Client: How does an antibody hold a surface where oily side chains lie among acidic ones? It has to cover the hydrocarbon without leaving carboxylates cut off from water and unpartnered. That is the problem at this site on a tetratricopeptide repeat protein.

The target is: MLTQESTKLQAFAMEMKKGFDLLQEGQYEEALRALKPFIELMRQGGAPHIRLFVSYGIAQFRTGDMEGFLETYGAVKEMKTKNDEEERLKSNLDQLFETLMSELEKEQDHP

The starting Fv is: VH: QVQLQESGPGLVKPSETLSLTCTVSGFSVRFKLWHWVRQAPGKGLEWLGVILQKYWEKYNTPFTSRLTISVDTSKNQFSLKLSSVTAADTAVYYCARLKERRPSHWGQGTLVTVSS VL: EIVLTQSPDFQSVTPKEKVTITCRASQSVGSNLHWYQQKPDQSPKLLIKHASTLESGIPSRFSGSGSGTDFTLTINSLEAEDAATYYCQQSKSKPLTFGQGTKLEIK

Here is the predicted structure of the unmutated complex.
Amino acid sequence: MLTQESTKLQAFAMEMKKGFDLLQEGQYEEALRALKPFIELMRQGGAPHIRLFVSYGIAQFRTGDMEGFLETYGAVKEMKTKNDEEERLKSNLDQLFETLMSELEKEQDHP
Amino acid sequence: QVQLQESGPGLVKPSETLSLTCTVSGFSVRFKLWHWVRQAPGKGLEWLGVILQKYWEKYNTPFTSRLTISVDTSKNQFSLKLSSVTAADTAVYYCARLKERRPSHWGQGTLVTVSS
Amino acid sequence: EIVLTQSPDFQSVTPKEKVTITCRASQSVGSNLHWYQQKPDQSPKLLIKHASTLESGIPSRFSGSGSGTDFTLTINSLEAEDAATYYCQQSKSKPLTFGQGTKLEIK
Repeated sequence: MLTQESTKLQAFAMEMKKGFDLLQEGQYEEALRALKPFIELMRQGGAPHIRLFVSYGIAQFRTGDMEGFLETYGAVKEMKTKNDEEERLKSNLDQLFETLMSELEKEQDHP
Repeated sequence: QVQLQESGPGLVKPSETLSLTCTVSGFSVRFKLWHWVRQAPGKGLEWLGVILQKYWEKYNTPFTSRLTISVDTSKNQFSLKLSSVTAADTAVYYCARLKERRPSHWGQGTLVTVSS
Repeated sequence: EIVLTQSPDFQSVTPKEKVTITCRASQSVGSNLHWYQQKPDQSPKLLIKHASTLESGIPSRFSGSGSGTDFTLTINSLEAEDAATYYCQQSKSKPLTFGQGTKLEIK
């Protein structure tokens, strides 16, 4: 039988996984809504979670929330990686940031 | 029409902090790259740095320890602070929007003299 | 850091003559090279962007050419108001850098 604490951790992980699956399926708005509570929890506790924050940042970028993307990217840049997968995840945001910066340098102003 | 205007003290004492503000009119400072450039008397143009609001900045290497650029979106302004100034920091300071695909916009420049 | 070297540093020219100013980059900047005009006590004014694109409102006597490391600004028939200092500037990489300037005077 699972303990109460083990069952609670399992439910937490399953809910977060739903957000990751939505992102993988290209459902970026739904992924944002699903991941946002976990983002808020991790920020309150000061707990870094590279996969969560990278996933949220990708969804922010793909839905056009550039200000939110920049806030999330800033947080991820300060996180220490534990392995090659986390390095790869951080580099995905680096690439999106470079794309954003290139567009800002080249975009024409409108009247 | 887009306009940039520098403001701040024209005289700063050695070892103190040079502080300038660029007021932007004609469009929002939000989500744009803003530059500071200076020109010492009789010398060429020197790029100081660029900022994207609170999210990202890049400073020219000699200035990384002394220079801070910031953006105030509520006032539609961006600012420069240069600490520990010497006579070598005497220059005309320009705020600018430097674009590759669009017209660049420059302020008129403001002379800052570092002297006792 | 990409160093831009202009030539000449100074040139005294007669109105109506053709003027050529060169800019050499220490490494390739592709087409990310821009030309500015600066008159005494004025801010720099963009003339040419991306090596060869004339900025809106700039007289057609100004033109630019080149790519990579070697660039040229040409004034085909110099006017008296063209007396100024000219700078090239690269935007390929940060720090952004300017050439040392070329001062043109009218004879």

Consultant: Every structure and change in binding here is a computational prediction, not an experimental observation. Numbering runs sequentially along each chain, not by an antibody scheme. Binder residues carry VH or VL, and unlabelled ones are the target's.

At the start, VH Leu33, VH Leu52, VH Tyr55 and VH Trp56 cover a helical patch comprising Leu70, Phe97, Met101 and Leu104. The binder's arginines and lysines pair with Glu67, Glu71, Glu105 and Asp109.

Client: Trial 1 changes VH serine 104 to threonine, in CDR-H3. What happens?

Consultant: It is predicted to bind better and becomes the incumbent, the design on which the next trial builds. Neither side chain keeps contact with the target, but VH Arg101 gains packing and a salt bridge with Glu105, so the benefit may be indirect.

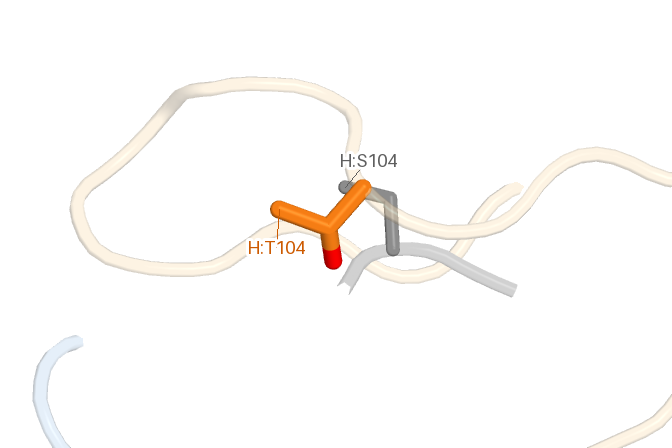
VH serine 104 to threonine, with the old side chain gray and the new orange; target residues, blue in close-ups, are too distant to appear here. Throughout, dashed lines are the polar contacts of just the one model drawn; some don't hold up in repeat predictions, and the text doesn't count them.

Client: What about VH phenylalanine 31 to tyrosine, in CDR-H1?

Consultant: Predicted binding is worse. In the incumbent, the phenylalanine lies against Met66, Glu67, Leu70, Leu100 and Leu104. Tyrosine keeps only Glu67, adding a hydrogen bond to it. The hydroxyl probably suits this largely nonpolar spot poorly.

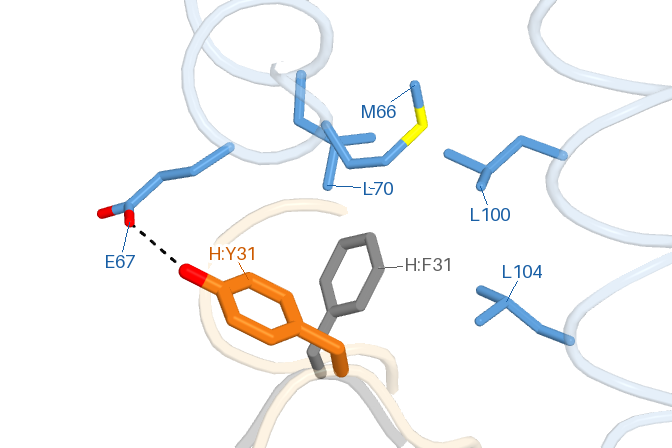
VH phenylalanine 31 to tyrosine, with target Met66, Glu67, Leu70, Leu100 and Leu104.

Client: And VH phenylalanine 31 to leucine?

Consultant: That variant is predicted to bind far better and takes over as incumbent. Leucine rests on just Met66 and Glu67, while VH Gln53 gains a hydrogen bond to Glu67. A smaller nonpolar side chain may fit more comfortably and let its neighbours settle.

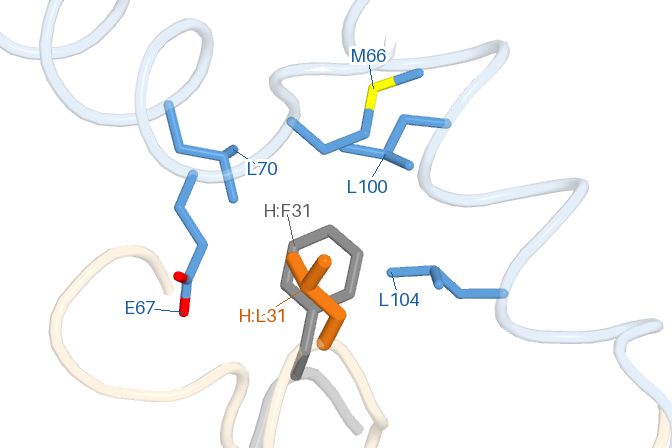
VH phenylalanine 31 to leucine, with target Met66, Glu67, Leu70, Leu100 and Leu104.

Client: Trial 4 combines VH leucine 31 to glycine, VH tryptophan 56 to tyrosine and VH lysine 99 to leucine. How does it fare?

Consultant: The combination is predicted to bind worse. Glycine only grazes Met66 and Glu67, while the tyrosine, in CDR-H2, still covers Phe97 and Met101. In CDR-H3, VH Leu99 trades a hydrogen bond to Gln108 for packing against Lys106 and Gln108. VH Lys32 gains a salt bridge to Glu107. Lost nonpolar bulk could explain the result, but no substitution is isolated.

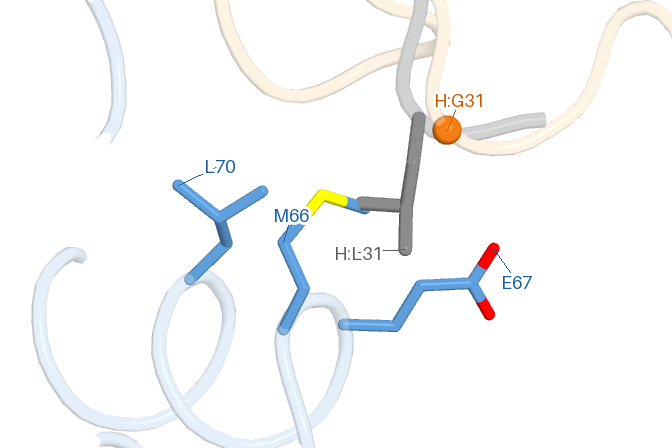
VH leucine 31 to glycine, beside target Met66, Glu67 and Leu70.

Client: What does VH leucine 52 to phenylalanine do in CDR-H2?

Consultant: It makes predicted binding far worse. The ring keeps leucine's contacts with Leu70 and Leu104 and adds Leu100 and Met101. However, VH Leu31 loses Met66, VH Gln53 loses its hydrogen bond to Glu67, and VH Tyr55 stops packing against Glu71. The extra bulk seems to displace its neighbours.

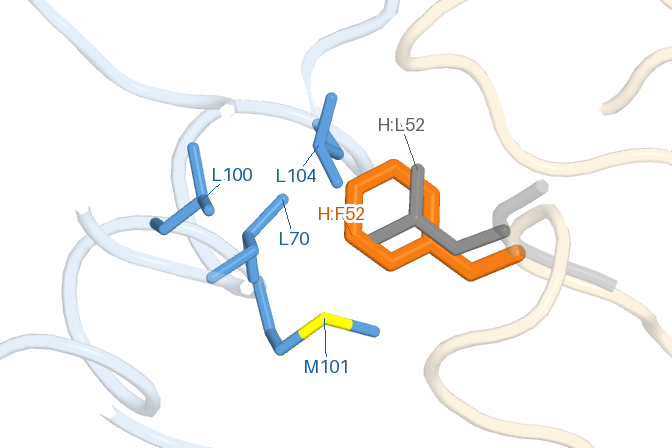
VH leucine 52 to phenylalanine, among target Leu70, Leu100, Met101 and Leu104.

Client: Trial 6 takes VH glycine 26 to phenylalanine, VH phenylalanine 27 to tyrosine and VH lysine 99 to valine. What follows?

Consultant: Together they are predicted to bind better, and all three enter the incumbent. In CDR-H1, VH Tyr27 settles against Asp109, which the old ring only brushed, while VH Phe26 loses glycine's faint touch on Pro111. VH Val99 gives up the hydrogen bond to Gln108 and merely skims the target.

Elsewhere, VH Lys32 forms a salt bridge with Glu107, and VH Arg97 gains a hydrogen bond to that residue's backbone and packing against Asp109. A closer fit to this acidic loop is plausible, though the credit belongs to the set.

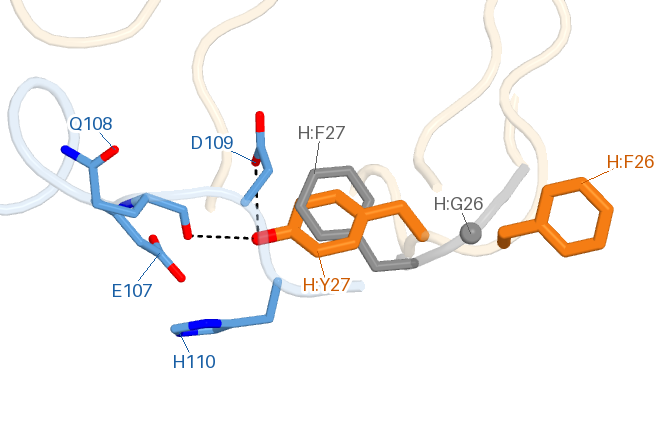
VH phenylalanine 27 to tyrosine and VH glycine 26 to phenylalanine, with target Glu107, Gln108, Asp109 and His110.

Client: How about VH arginine 30 to isoleucine, in CDR-H1?

Consultant: It is predicted to bind about the same, so the incumbent stays. A salt bridge with Glu67 gives way to a glancing contact, while VH Tyr55 gains a hydrogen bond to that glutamate, perhaps compensating.

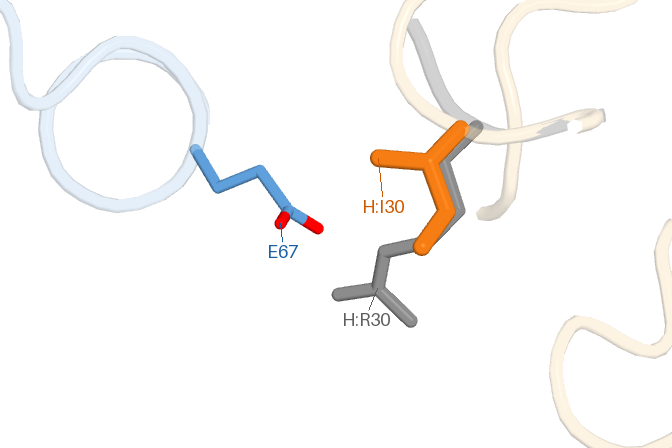
VH arginine 30 to isoleucine, beside target Glu67.

Client: And VH tryptophan 56 to methionine?

Consultant: Worse binding is predicted. Both side chains meet Phe97 and Met101, but with methionine, VH Leu33 loses Met101 and VH Leu52 exchanges Leu70 for Met101. A broad, rigid ring may organize this cluster better than a flexible chain.

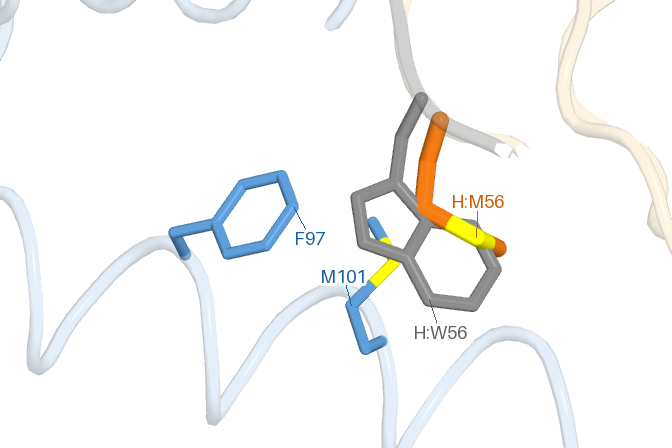
VH tryptophan 56 to methionine, with target Phe97 and Met101.

Client: Trial 9 has VH tyrosine 27 to phenylalanine, VH arginine 30 to lysine and VH valine 99 to lysine. Where does it land?

Consultant: It is predicted to bind worse than the incumbent. VH Phe27 still meets Asp109 and VH Lys99 reaches Gln108, but VH Lys30 fails to keep the salt bridge with Glu67. VH Arg97 also loses its Glu107 backbone hydrogen bond and its packing against Asp109. Those losses may matter, but the causes cannot be separated.

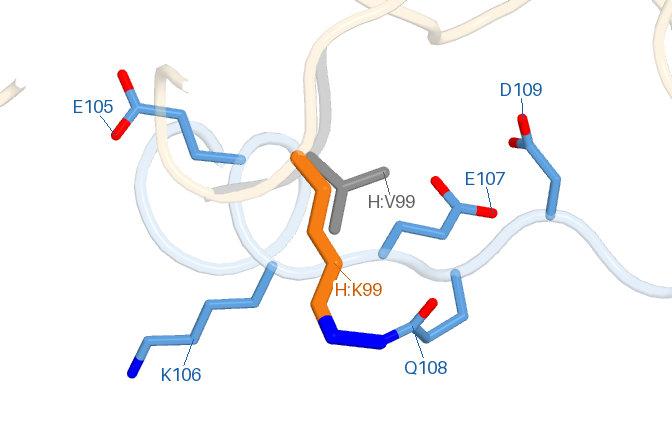
VH valine 99 to lysine, alongside target Glu105 through Asp109.

Client: What comes of VH tyrosine 55 to methionine, in CDR-H2?

Consultant: This one is predicted to bind far worse. Methionine preserves the packing against Leu70 and Glu71 but cannot supply tyrosine's hydrogen bond to Glu71, and VH Lys54 loses its salt bridge there too. The carboxylate is probably left covered without polar partners.

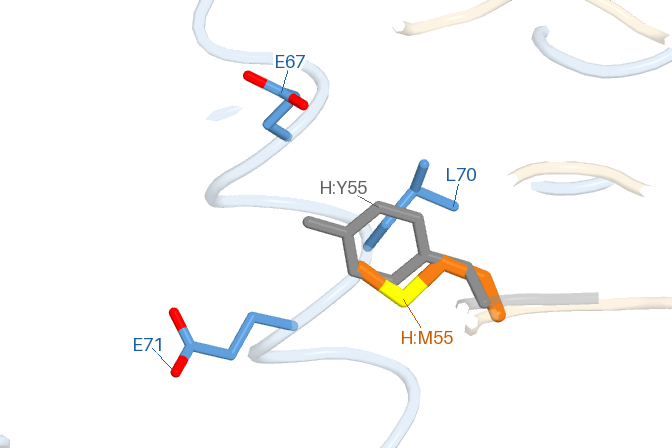
VH tyrosine 55 to methionine, with target Glu67, Leu70 and Glu71.

Client: And VH leucine 33 to glutamine, in CDR-H1?

Consultant: Far worse binding is predicted. Glutamine retains Met101 and Glu105 but loses Leu104. The links from VH Lys32 to Glu107 and VH Gln53 to Glu67 also go, although VH Leu52 gains Met101 and VH Tyr55 hydrogen-bonds to Glu67. An amide is likely costly to bury against this oily patch.

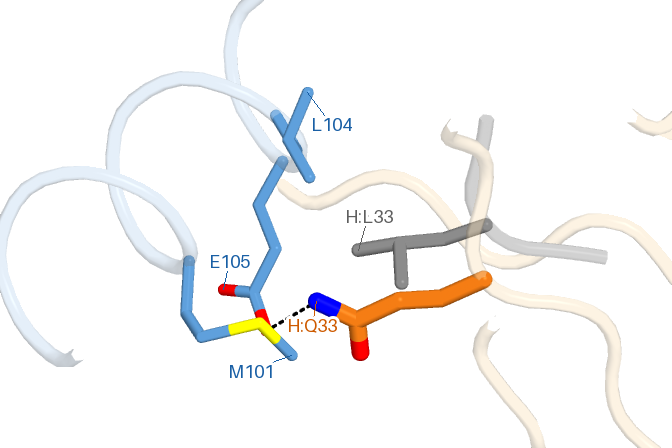
VH leucine 33 to glutamine, with target Met101, Leu104 and Glu105.

Client: Trial 12 brings VH tyrosine 27 to threonine, VH leucine 31 to tyrosine and VH arginine 97 to proline. What is the result?

Consultant: The design is predicted to bind far worse, and its placement is too uncertain to describe new contacts. The replaced residues engage Met66, Glu67, Glu107 and Asp109 in the incumbent. Proline cannot reproduce the CDR-H3 arginine's salt bridge or hydrogen bond, but any of the substitutions could contribute.

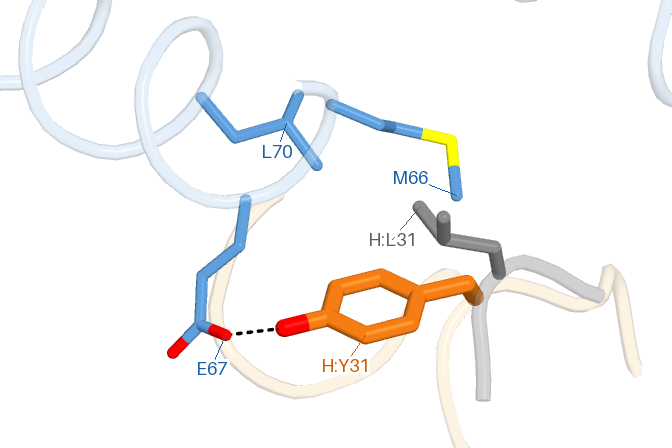
VH leucine 31 to tyrosine, with target Met66, Glu67 and Leu70.

Client: What of VH tyrosine 27 to phenylalanine, VH tryptophan 56 to phenylalanine and VH valine 99 to lysine together?

Consultant: That set is predicted to bind worse. VH Phe27 only brushes Asp109, VH Phe56 keeps Phe97 and Met101, and VH Lys99 meets Gln108. Hydrogen bonds from VH Gln53 to Glu67 and VH Arg97 to the Glu107 backbone disappear. Trial 9 shares the two reversions and that backbone loss, suggesting that VH Tyr27, VH Val99 or both help position the arginine.

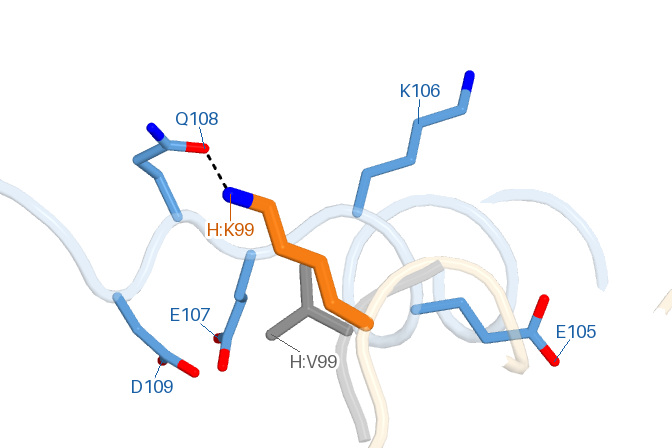
VH valine 99 to lysine, near target Glu105 through Asp109.

Client: How does VH glutamate 100 to asparagine do, in CDR-H3?

Consultant: Predicted binding is essentially unchanged, and the incumbent stands. Packing against Lys106 goes, but the hydrogen bond with Glu105 survives. It joins backbone to backbone, which may explain why the charge is dispensable.

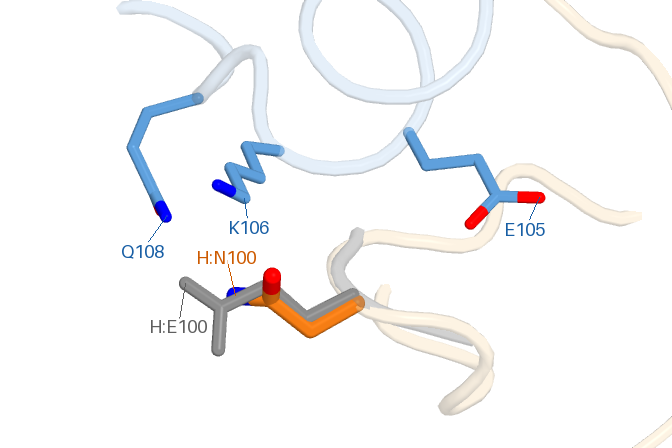
VH glutamate 100 to asparagine, with target Glu105, Lys106 and Gln108.

Client: And VH glutamate 100 to tyrosine?

Consultant: With tyrosine, the design is predicted to bind worse. Both the Glu105 backbone bond and the Lys106 packing remain, so the contacts do not explain the decline.

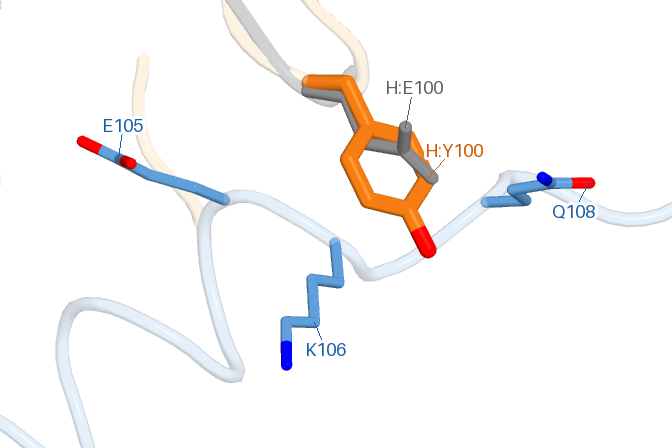
VH glutamate 100 to tyrosine, with target Glu105, Lys106 and Gln108.

Client: Which design is best overall?

Consultant: The incumbent from trial 6, predicted to bind far better than the start. Its substitutions, all in VH, are glycine 26 to phenylalanine, phenylalanine 27 to tyrosine, phenylalanine 31 to leucine, lysine 99 to valine and serine 104 to threonine.

Its sequence is: VH: QVQLQESGPGLVKPSETLSLTCTVSFYSVRLKLWHWVRQAPGKGLEWLGVILQKYWEKYNTPFTSRLTISVDTSKNQFSLKLSSVTAADTAVYYCARLVERRPTHWGQGTLVTVSS VL: EIVLTQSPDFQSVTPKEKVTITCRASQSVGSNLHWYQQKPDQSPKLLIKHASTLESGIPSRFSGSGSGTDFTLTINSLEAEDAATYYCQQSKSKPLTFGQGTKLEIK

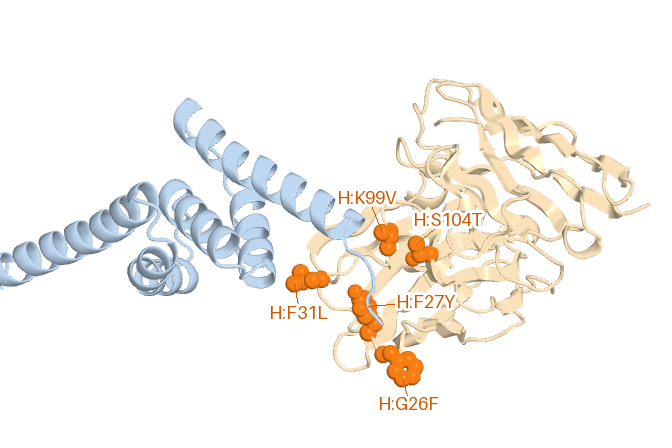
The whole final complex, target pale blue and binder pale orange, with side chains that differ from the start as orange spheres.

Client: So what does this target want from a binder?

Consultant: The predictions favor a nonpolar centre of well-matched size: leucines at VH 31, 33 and 52, and tryptophan at VH 56 against Phe97 and Met101. At VH 55 they favor tyrosine, which both covers Leu70 and hydrogen-bonds to Glu71.

Around that centre, they favor partners for the acids: VH Gln53 for Glu67, VH Lys54 for Glu71, VH Arg101 and VL Lys94 for Glu105, VH Lys32 for Glu107 and VH Arg97 for Asp109. VH Thr104 appears to help indirectly, and VH Phe26, VH Tyr27 and VH Val99 are supported as a group. VH 30 tolerates isoleucine, and VH 100 asparagine.

They disfavor aromatic rings at VH 31, 52 and 100, a polar amide at VH 33, and methionine in place of the rings at VH 55 and 56. A side chain that touches more of the target can still lower predicted binding if its neighbours lose their hold.